Target, a ribbon-helix-helix domain-containing protein from Candidatus Paracaedibacteraceae: MSGIVKKSVDLFGHQTSVSMEKEFWAALDIIAKKDKKSIRQIILDVDTKRLQEGSVYNLSGSLRVHILEYILSECGPDEKNWNSFEKKYDTIF

Starting binder, a nanobody: QVQLQESGGGLVQTGGSLRLSCKASGRTISSFNLAWSRQAPGKQREFVASIMASDGTTYYSGSVKGRFTVSRDNAKETVYLQMNDLKPEDSAVYYCAADEFKDYYDLTGKNIYWGRGTQVTVSS

In silico complex, binder last:
């Protein structure tokens, strides 16, 4: 079943939850592997940054934005790789 | 296995400072993300500060930012927490944590090593 997936996350003893569409969870898995970080570390990074900066987004929203910005940064300046981008992330879509 | 032992806790007056140390043994900690968390009686353990293995980036909870500084010394297998301008709400048992993040997909923290904790008490 597709849709919103809620997962519990342990951030060094602080329990929190993240709700994102399955496509965003899949993208996060790919990002974690490419960056050689655990999903928990990426979530901690985003959570602490959003709180430090006073973001208007909750954690899940901040993660979606992080994922979007990451993917856009992979497209390159001329968008020569748009077809490669779609294939690279086709396991999500 | 990694064993973690905190030290440096104690009683301090409001506005005072303490420096906590956490000594690791068993394995080198250079590949570990290191963190401090704390737990006051009747409350859930909460994140305080962390320092990344990869690039040394530090992160702080909002309640301690600007007052606490985390650092690491890999040669000494030690992580530190410098606590300045202490307040009564900082009173807690402080725990050192080490996480290698080897399981990219683990959300539960099952591979985190925890210390035994050191008590910090801040008096009015």

The target site combines strand residues Lys7 to Asp10, a loop bearing Phe12, and a largely helical region including Trp25, Asp29 and Lys36 to Asp45. The binder initially surrounds target Phe12 with Ala35, Phe47, Ala97, Asp99, Ile112 and Trp114, while its CDR3 loop reaches the strand and helices. Numbering is sequential along each chain, rather than following an antibody scheme, and mutations are always in the binder. All structures and binding changes here are computed, with no measurement to confirm them.

Problem: What do methionine in place of Ala35, serine in place of Phe101 and aspartate in place of Gly109 do to affinity?

Solution: They lower predicted affinity, so the starting design remains the running best. The mutant cannot be placed reliably on the target. Methionine may crowd target Phe12, serine removes a ring that lay against target Ser38 and Gln41, and aspartate may repel target Asp10.

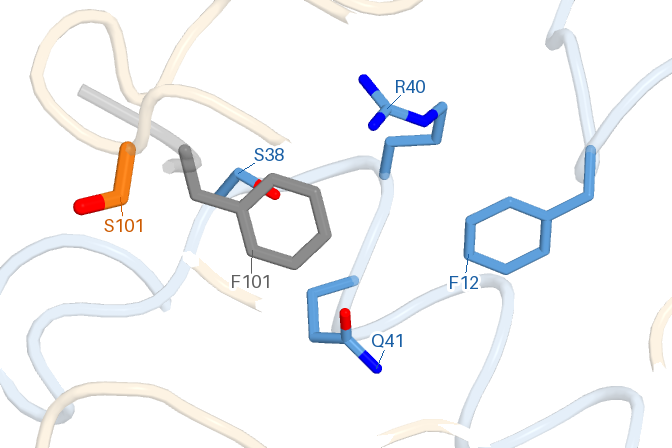
Serine in place of Phe101 near target Ser38 and Gln41, with the old side chain gray, the new one orange and target residues blue. These views use one predicted model apiece and draw its polar contacts as dashes; the text counts only contacts that most of the models share.

Problem: Do glutamate in place of Asp99, serine in place of Thr108 and arginine in place of Gly109 give better affinity than the running best has?

Solution: Yes, predicted affinity is better, and all three are carried forward. The longer Glu99 keeps the salt bridge to target Arg40 and adds a hydrogen bond to target Ser38. Positions 108 and 109 previously only grazed the target. Now Ser108 pairs backbones with target Ser8, and Arg109 forms a salt bridge with target Asp10. These gains plausibly outweigh bonds lost by binder Tyr59 and Tyr60.

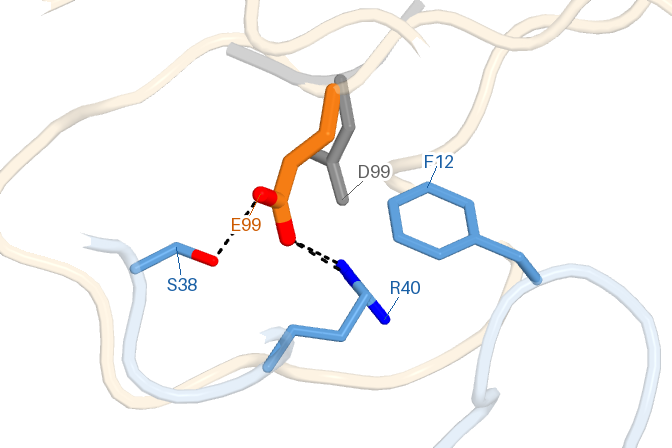
Glutamate in place of Asp99 beside target Phe12, Ser38 and Arg40, with the old binder overlaid on the new pose.

Problem: Good or bad for binding: aspartate in place of Ser50, isoleucine in place of Ser108 and leucine in place of Ile112?

Solution: Very bad, by prediction, and the mutant is dropped. No dependable pose emerges. Ser50 hydrogen-bonded to target Gln41, Ser108 paired with the target strand, and Ile112 rested on target Asp10, Phe12 and Arg40. Added charge or altered shape could disturb any of these.

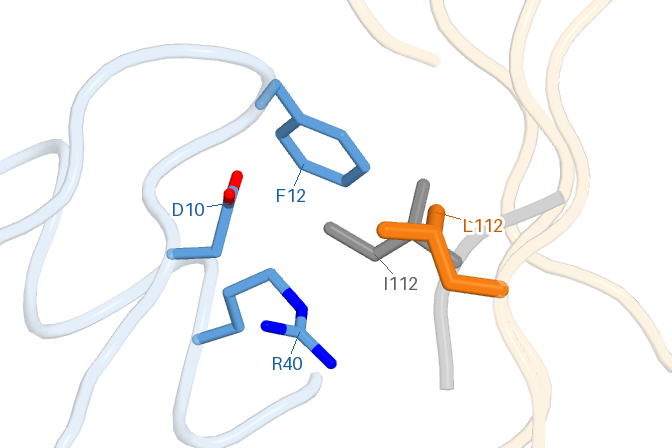
Leucine in place of Ile112, overlaid on the earlier pose beside target Asp10, Phe12 and Arg40.

Problem: Aspartate in place of Glu99, alanine in place of Phe101 and glycine in place of Arg109: good idea or bad idea?

Solution: Bad idea; predicted binding drops, and the running best stands. The two reversions give up the hydrogen bond to target Ser38 and the salt bridge to target Asp10, while alanine loses the ring's contact with target Lys37. This suggests that reach matters at 99 and 109, though neither is tested alone.

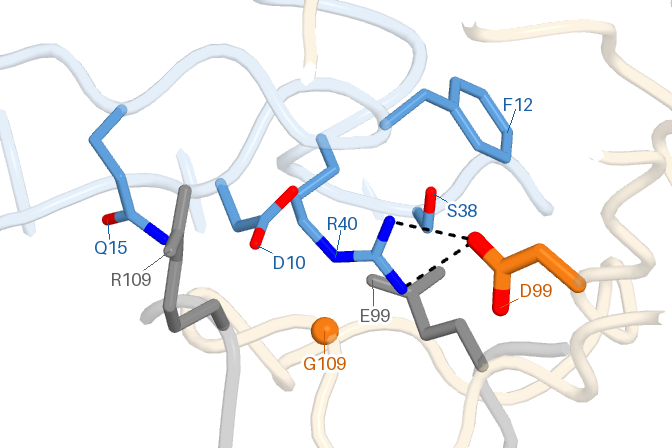
Aspartate in place of Glu99 and glycine in place of Arg109, with target Asp10, Ser38 and Arg40.

Problem: Identify the impact on binding strength of asparagine in place of Met52, methionine in place of Ala97 and glutamate in place of Asp103.

Solution: Predicted strength decreases sharply, so none is kept. The binder's position becomes uncertain. Met52 lay against target Gln41, Ala97 against target Phe12, and Asp103 only brushed target Lys33. Crowding around Phe12 is one possible cause.

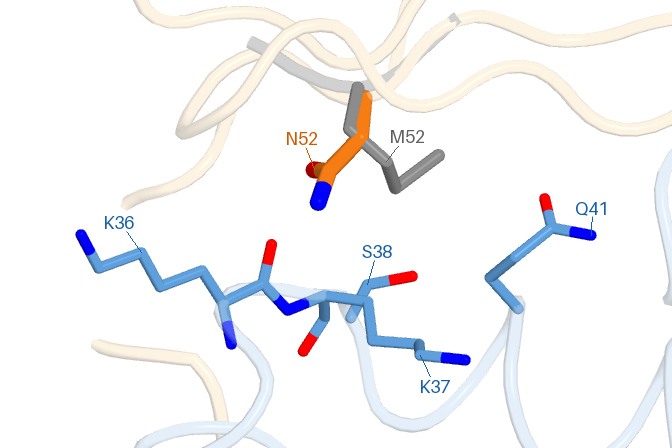
Asparagine in place of Met52, overlaid on the earlier pose near target Lys37 and Gln41.

Problem: Could arginine in place of Ala97, asparagine in place of Leu107 and arginine in place of Ser108 boost binding?

Solution: No, they likely reduce it greatly, and are discarded. There is no trustworthy pose. Leu107 sat in a greasy patch formed by target Val9, Trp25 and Ile39, which polar asparagine should suit poorly. The arginines also bring bulk and charge beside target Phe12 and the strand.

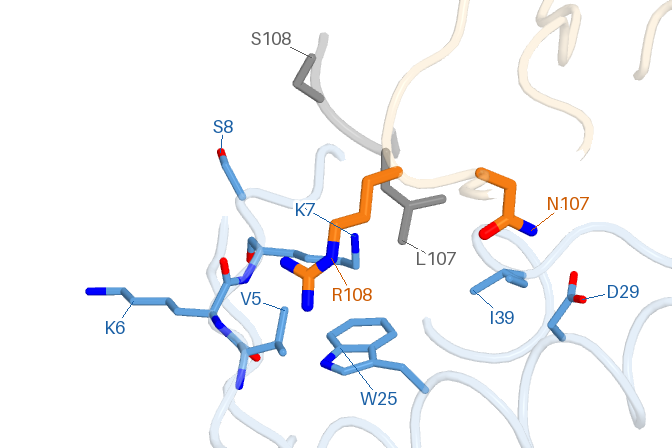
Asparagine in place of Leu107 and arginine in place of Ser108, overlaid on the earlier pose near target Ser8, Trp25 and Ile39.

Problem: What happens to affinity with threonine in place of Ser50, valine in place of Asp106 and methionine in place of Leu107?

Solution: Predicted affinity falls, and the running best is unchanged. Threonine retains the bond to target Gln41, and position 106 still hardly meets target Arg40. Methionine occupies the greasy patch but trades packing on target Arg40 for Lys7, and binder Tyr59 loses its bond to target Lys37. These modest shifts offer no clear explanation.

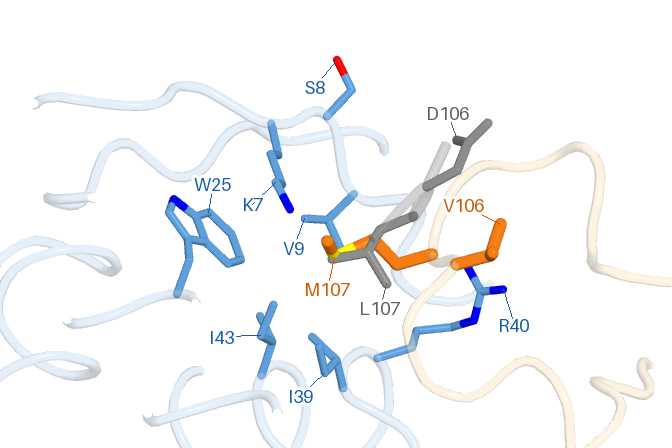
Methionine in place of Leu107 and valine in place of Asp106, with target Val9, Trp25, Ile39 and Arg40.

Problem: Do lysine in place of Ala35, tyrosine in place of Ser50 and proline in place of Glu99 improve on the running best?

Solution: No, predicted affinity is far poorer, and the mutant is set aside without a credible pose. Proline cannot make the salt bridge to target Arg40. Lysine and tyrosine may also overfill the spaces beside target Phe12 and Gln41.

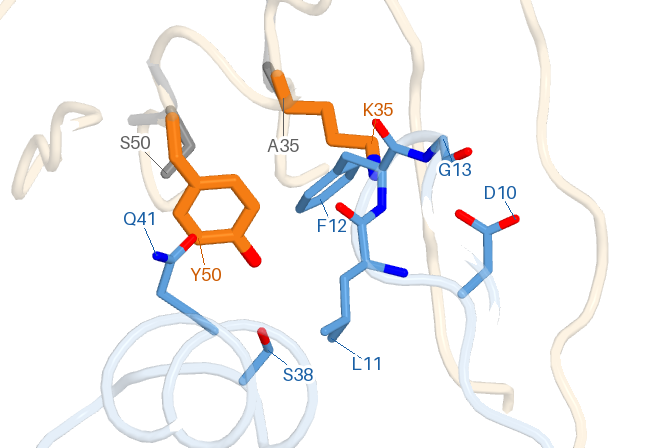
Tyrosine in place of Ser50 and lysine in place of Ala35, overlaid on the earlier pose near target Phe12 and Gln41.

Problem: Good or bad for binding: phenylalanine in place of Tyr59, leucine in place of Phe101 and alanine in place of Tyr104?

Solution: Good, by prediction, and this becomes the running best. In CDR2, Phe59 lies against target Lys37 and Gln41, giving up tyrosine's hydrogen bond to Lys37 and contact with target Asp45. Leu101 has no steady partner, and position 104 remains marginal. Binder Asp106 gains a backbone bond to target Arg40, but the contacts otherwise do little to explain the gain.

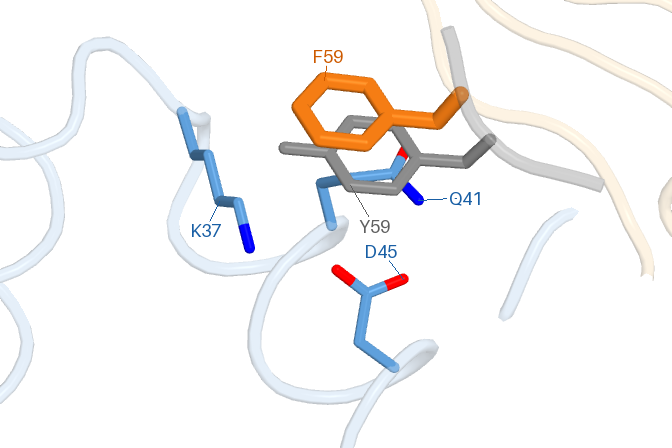
Phenylalanine in place of Tyr59, with target Lys37, Gln41 and Asp45.

Problem: Is it a good idea to put lysine in place of Phe59 and histidine in place of Arg109?

Solution: Bad idea; predicted binding drops steeply, and neither is retained. Lys59 leaves target Lys37 and Gln41 for Asp45. Arginine lay across target Asp10 and Gln15, whereas histidine only skims Asp10. Binder Tyr105 and Ser108 lose their backbone bonds to the target strand, suggesting a loosened CDR3.

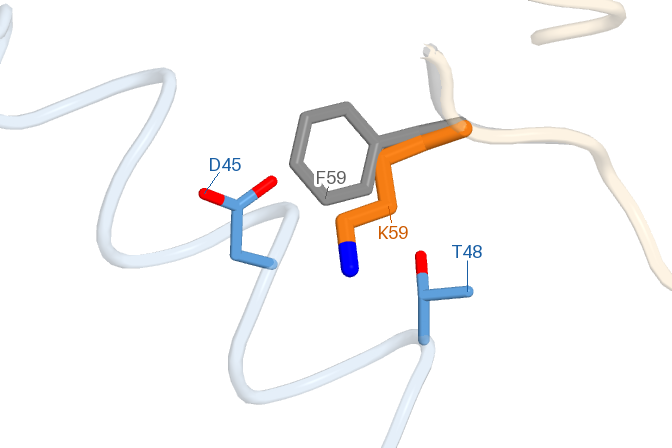
Lysine in place of Phe59 near target Asp45 and Thr48, with the old binder overlaid on the new pose.

Problem: Identify the impact of proline in place of Asp55, phenylalanine in place of Tyr105 and isoleucine in place of Leu107.

Solution: Predicted strength is essentially unaffected, so the running best stays. Proline still touches target Lys36, and isoleucine preserves leucine's contacts while adding target Lys7. Phe105 loses hydrogen bonds to target Lys7 and Asp29 but still rests on Asp29. A new backbone bond from binder Ser108 to target Arg40 may compensate.

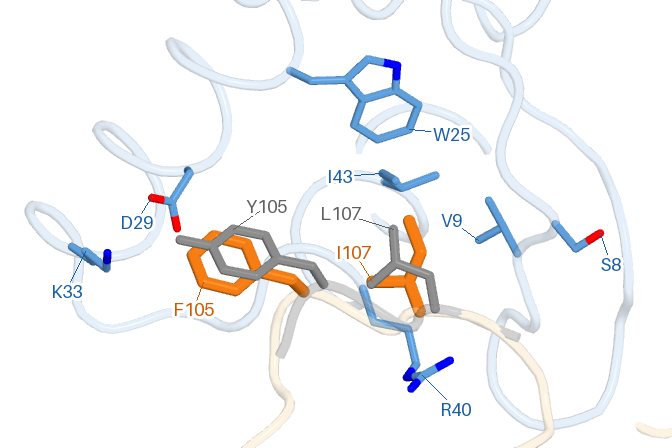
Isoleucine in place of Leu107 and phenylalanine in place of Tyr105, with target Val9, Trp25 and Asp29.

Problem: Could alanine in place of Glu99 and asparagine in place of Tyr105 strengthen binding?

Solution: No, they likely weaken it severely, and are rejected. The salt bridge to target Arg40 and the ring against target Asp29 and Ile39 vanish together. The binder adopts a different pose, with Ala99 just brushing target Leu68 and Leu72, which suggests that at least one was an anchor.

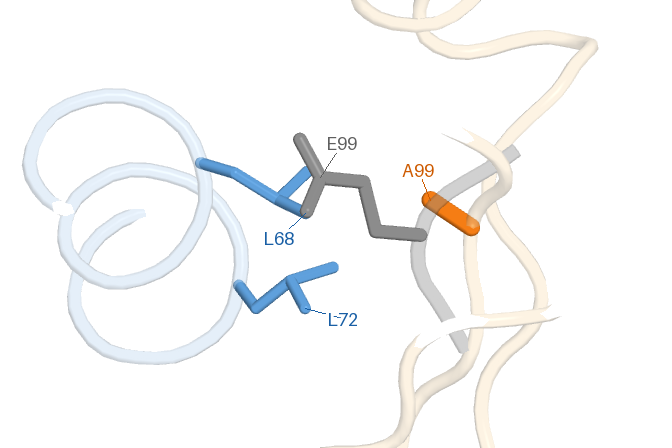
Alanine in place of Glu99 near target Leu68 and Leu72, with the old binder overlaid on the new pose.

Problem: What do proline in place of Ala97, serine in place of Tyr105 and methionine in place of Leu107 do to affinity?

Solution: They lower predicted affinity and are not carried forward. Proline still meets target Phe12, and methionine again exchanges packing on target Arg40 for Lys7. Serine scarcely reaches target Asp29 and Ile39, so the missing ring is a plausible contributor.

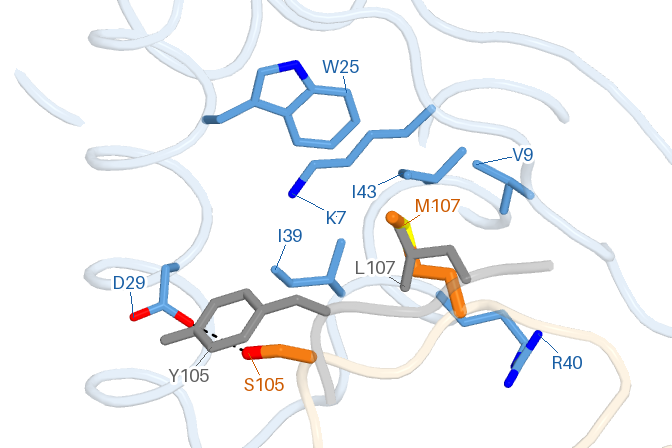
Methionine in place of Leu107 and serine in place of Tyr105, with target Trp25, Asp29 and Ile39.

Problem: Do tyrosine in place of Phe59, valine in place of Ala97 and methionine in place of Arg109 give better affinity?

Solution: No, predicted affinity is much poorer, and the running best holds. Tyrosine regains its bond to target Lys37. Valine touches target Phe12, but binder Ile112 no longer does, hinting at crowding. Methionine loses target Gln15 and offers no charge to complement target Asp10.

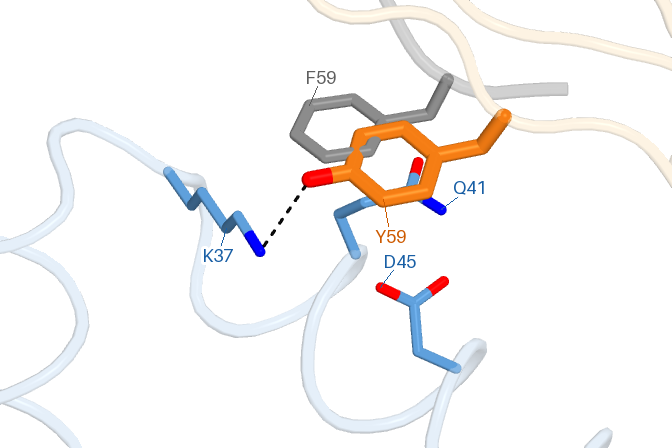
Tyrosine in place of Phe59, with target Lys37, Gln41 and Asp45.

Problem: Good or bad for binding: asparagine in place of Ser50, threonine in place of Asp106 and serine in place of Arg109?

Solution: Bad, by prediction, so the mutant is dropped. Positions 50 and 106 keep their bonds to target Gln41 and Arg40, and Ser109 even hydrogen-bonds to target Asp10 and Gln15. Losing arginine's charge, or the backbone bond from binder Tyr105 to target Lys7, may cost more than those new bonds supply.

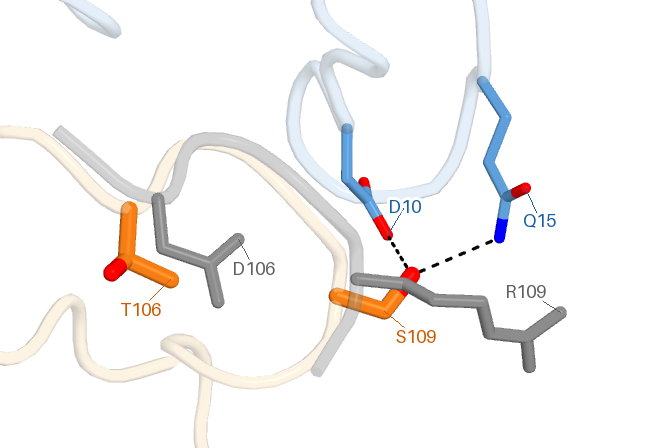
Serine in place of Arg109 and threonine in place of Asp106, with target Asp10 and Gln15.

Problem: Serine in place of Phe59 and glutamate in place of Asp106: good idea or bad idea?

Solution: Good idea; predicted affinity rises, and both are kept. Serine still touches target Gln41, while binder Thr57 picks up the contact with target Lys37. Glu106 preserves the backbone bond to target Arg40, and binder Tyr105 gains packing on target Lys7. The smaller residue at 59 may let its neighbors settle closer, but the two mutations cannot be credited separately.

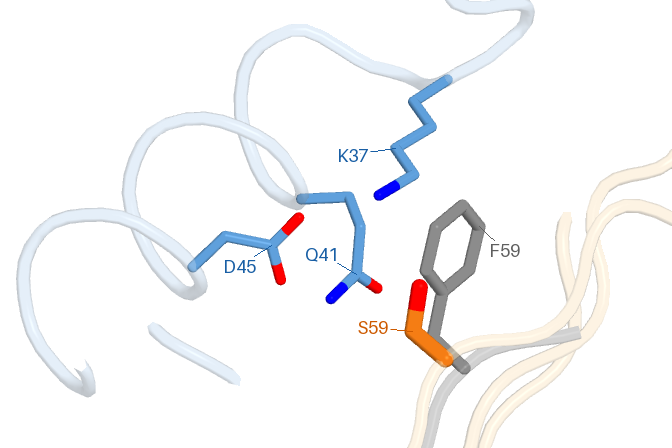
Serine in place of Phe59, with target Lys37, Gln41 and Asp45.

This last mutant is the best overall, with a confidently modelled interface and far better predicted binding than the start. It carries Ser59, Glu99, Leu101, Ala104, Glu106, Ser108 and Arg109.

Final binder: QVQLQESGGGLVQTGGSLRLSCKASGRTISSFNLAWSRQAPGKQREFVASIMASDGTTSYSGSVKGRFTVSRDNAKETVYLQMNDLKPEDSAVYYCAAEELKDAYELSRKNIYWGRGTQVTVSS

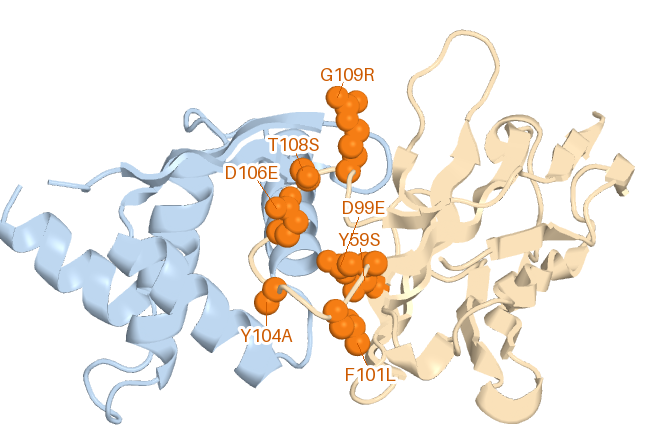
The final complex, with the target pale blue, the binder pale orange and side chains that differ from the start as orange spheres.

The predictions favor a binder that cradles target Phe12 with small Ala35 and Ala97 and hydrophobic Phe47, Ile112 and Trp114. In CDR3 they favor glutamate at 99 for target Ser38 and Arg40, an aromatic ring at 105 against target Asp29, and leucine or isoleucine at 107 for target Val9, Trp25 and Ile39. Serine at 108 pairs backbones with the target strand, and long, positive arginine at 109 covers target Asp10 and Gln15. Small serines at 50 and 59 suit target Gln41, and positions 101 and 104 need no ring.

The predictions disfavor added bulk or charge around target Phe12, a polar residue at 107, and loss of the acid at 99, the ring at 105 or the arginine at 109. Because every mutant combines mutations, each single-position preference remains an inference.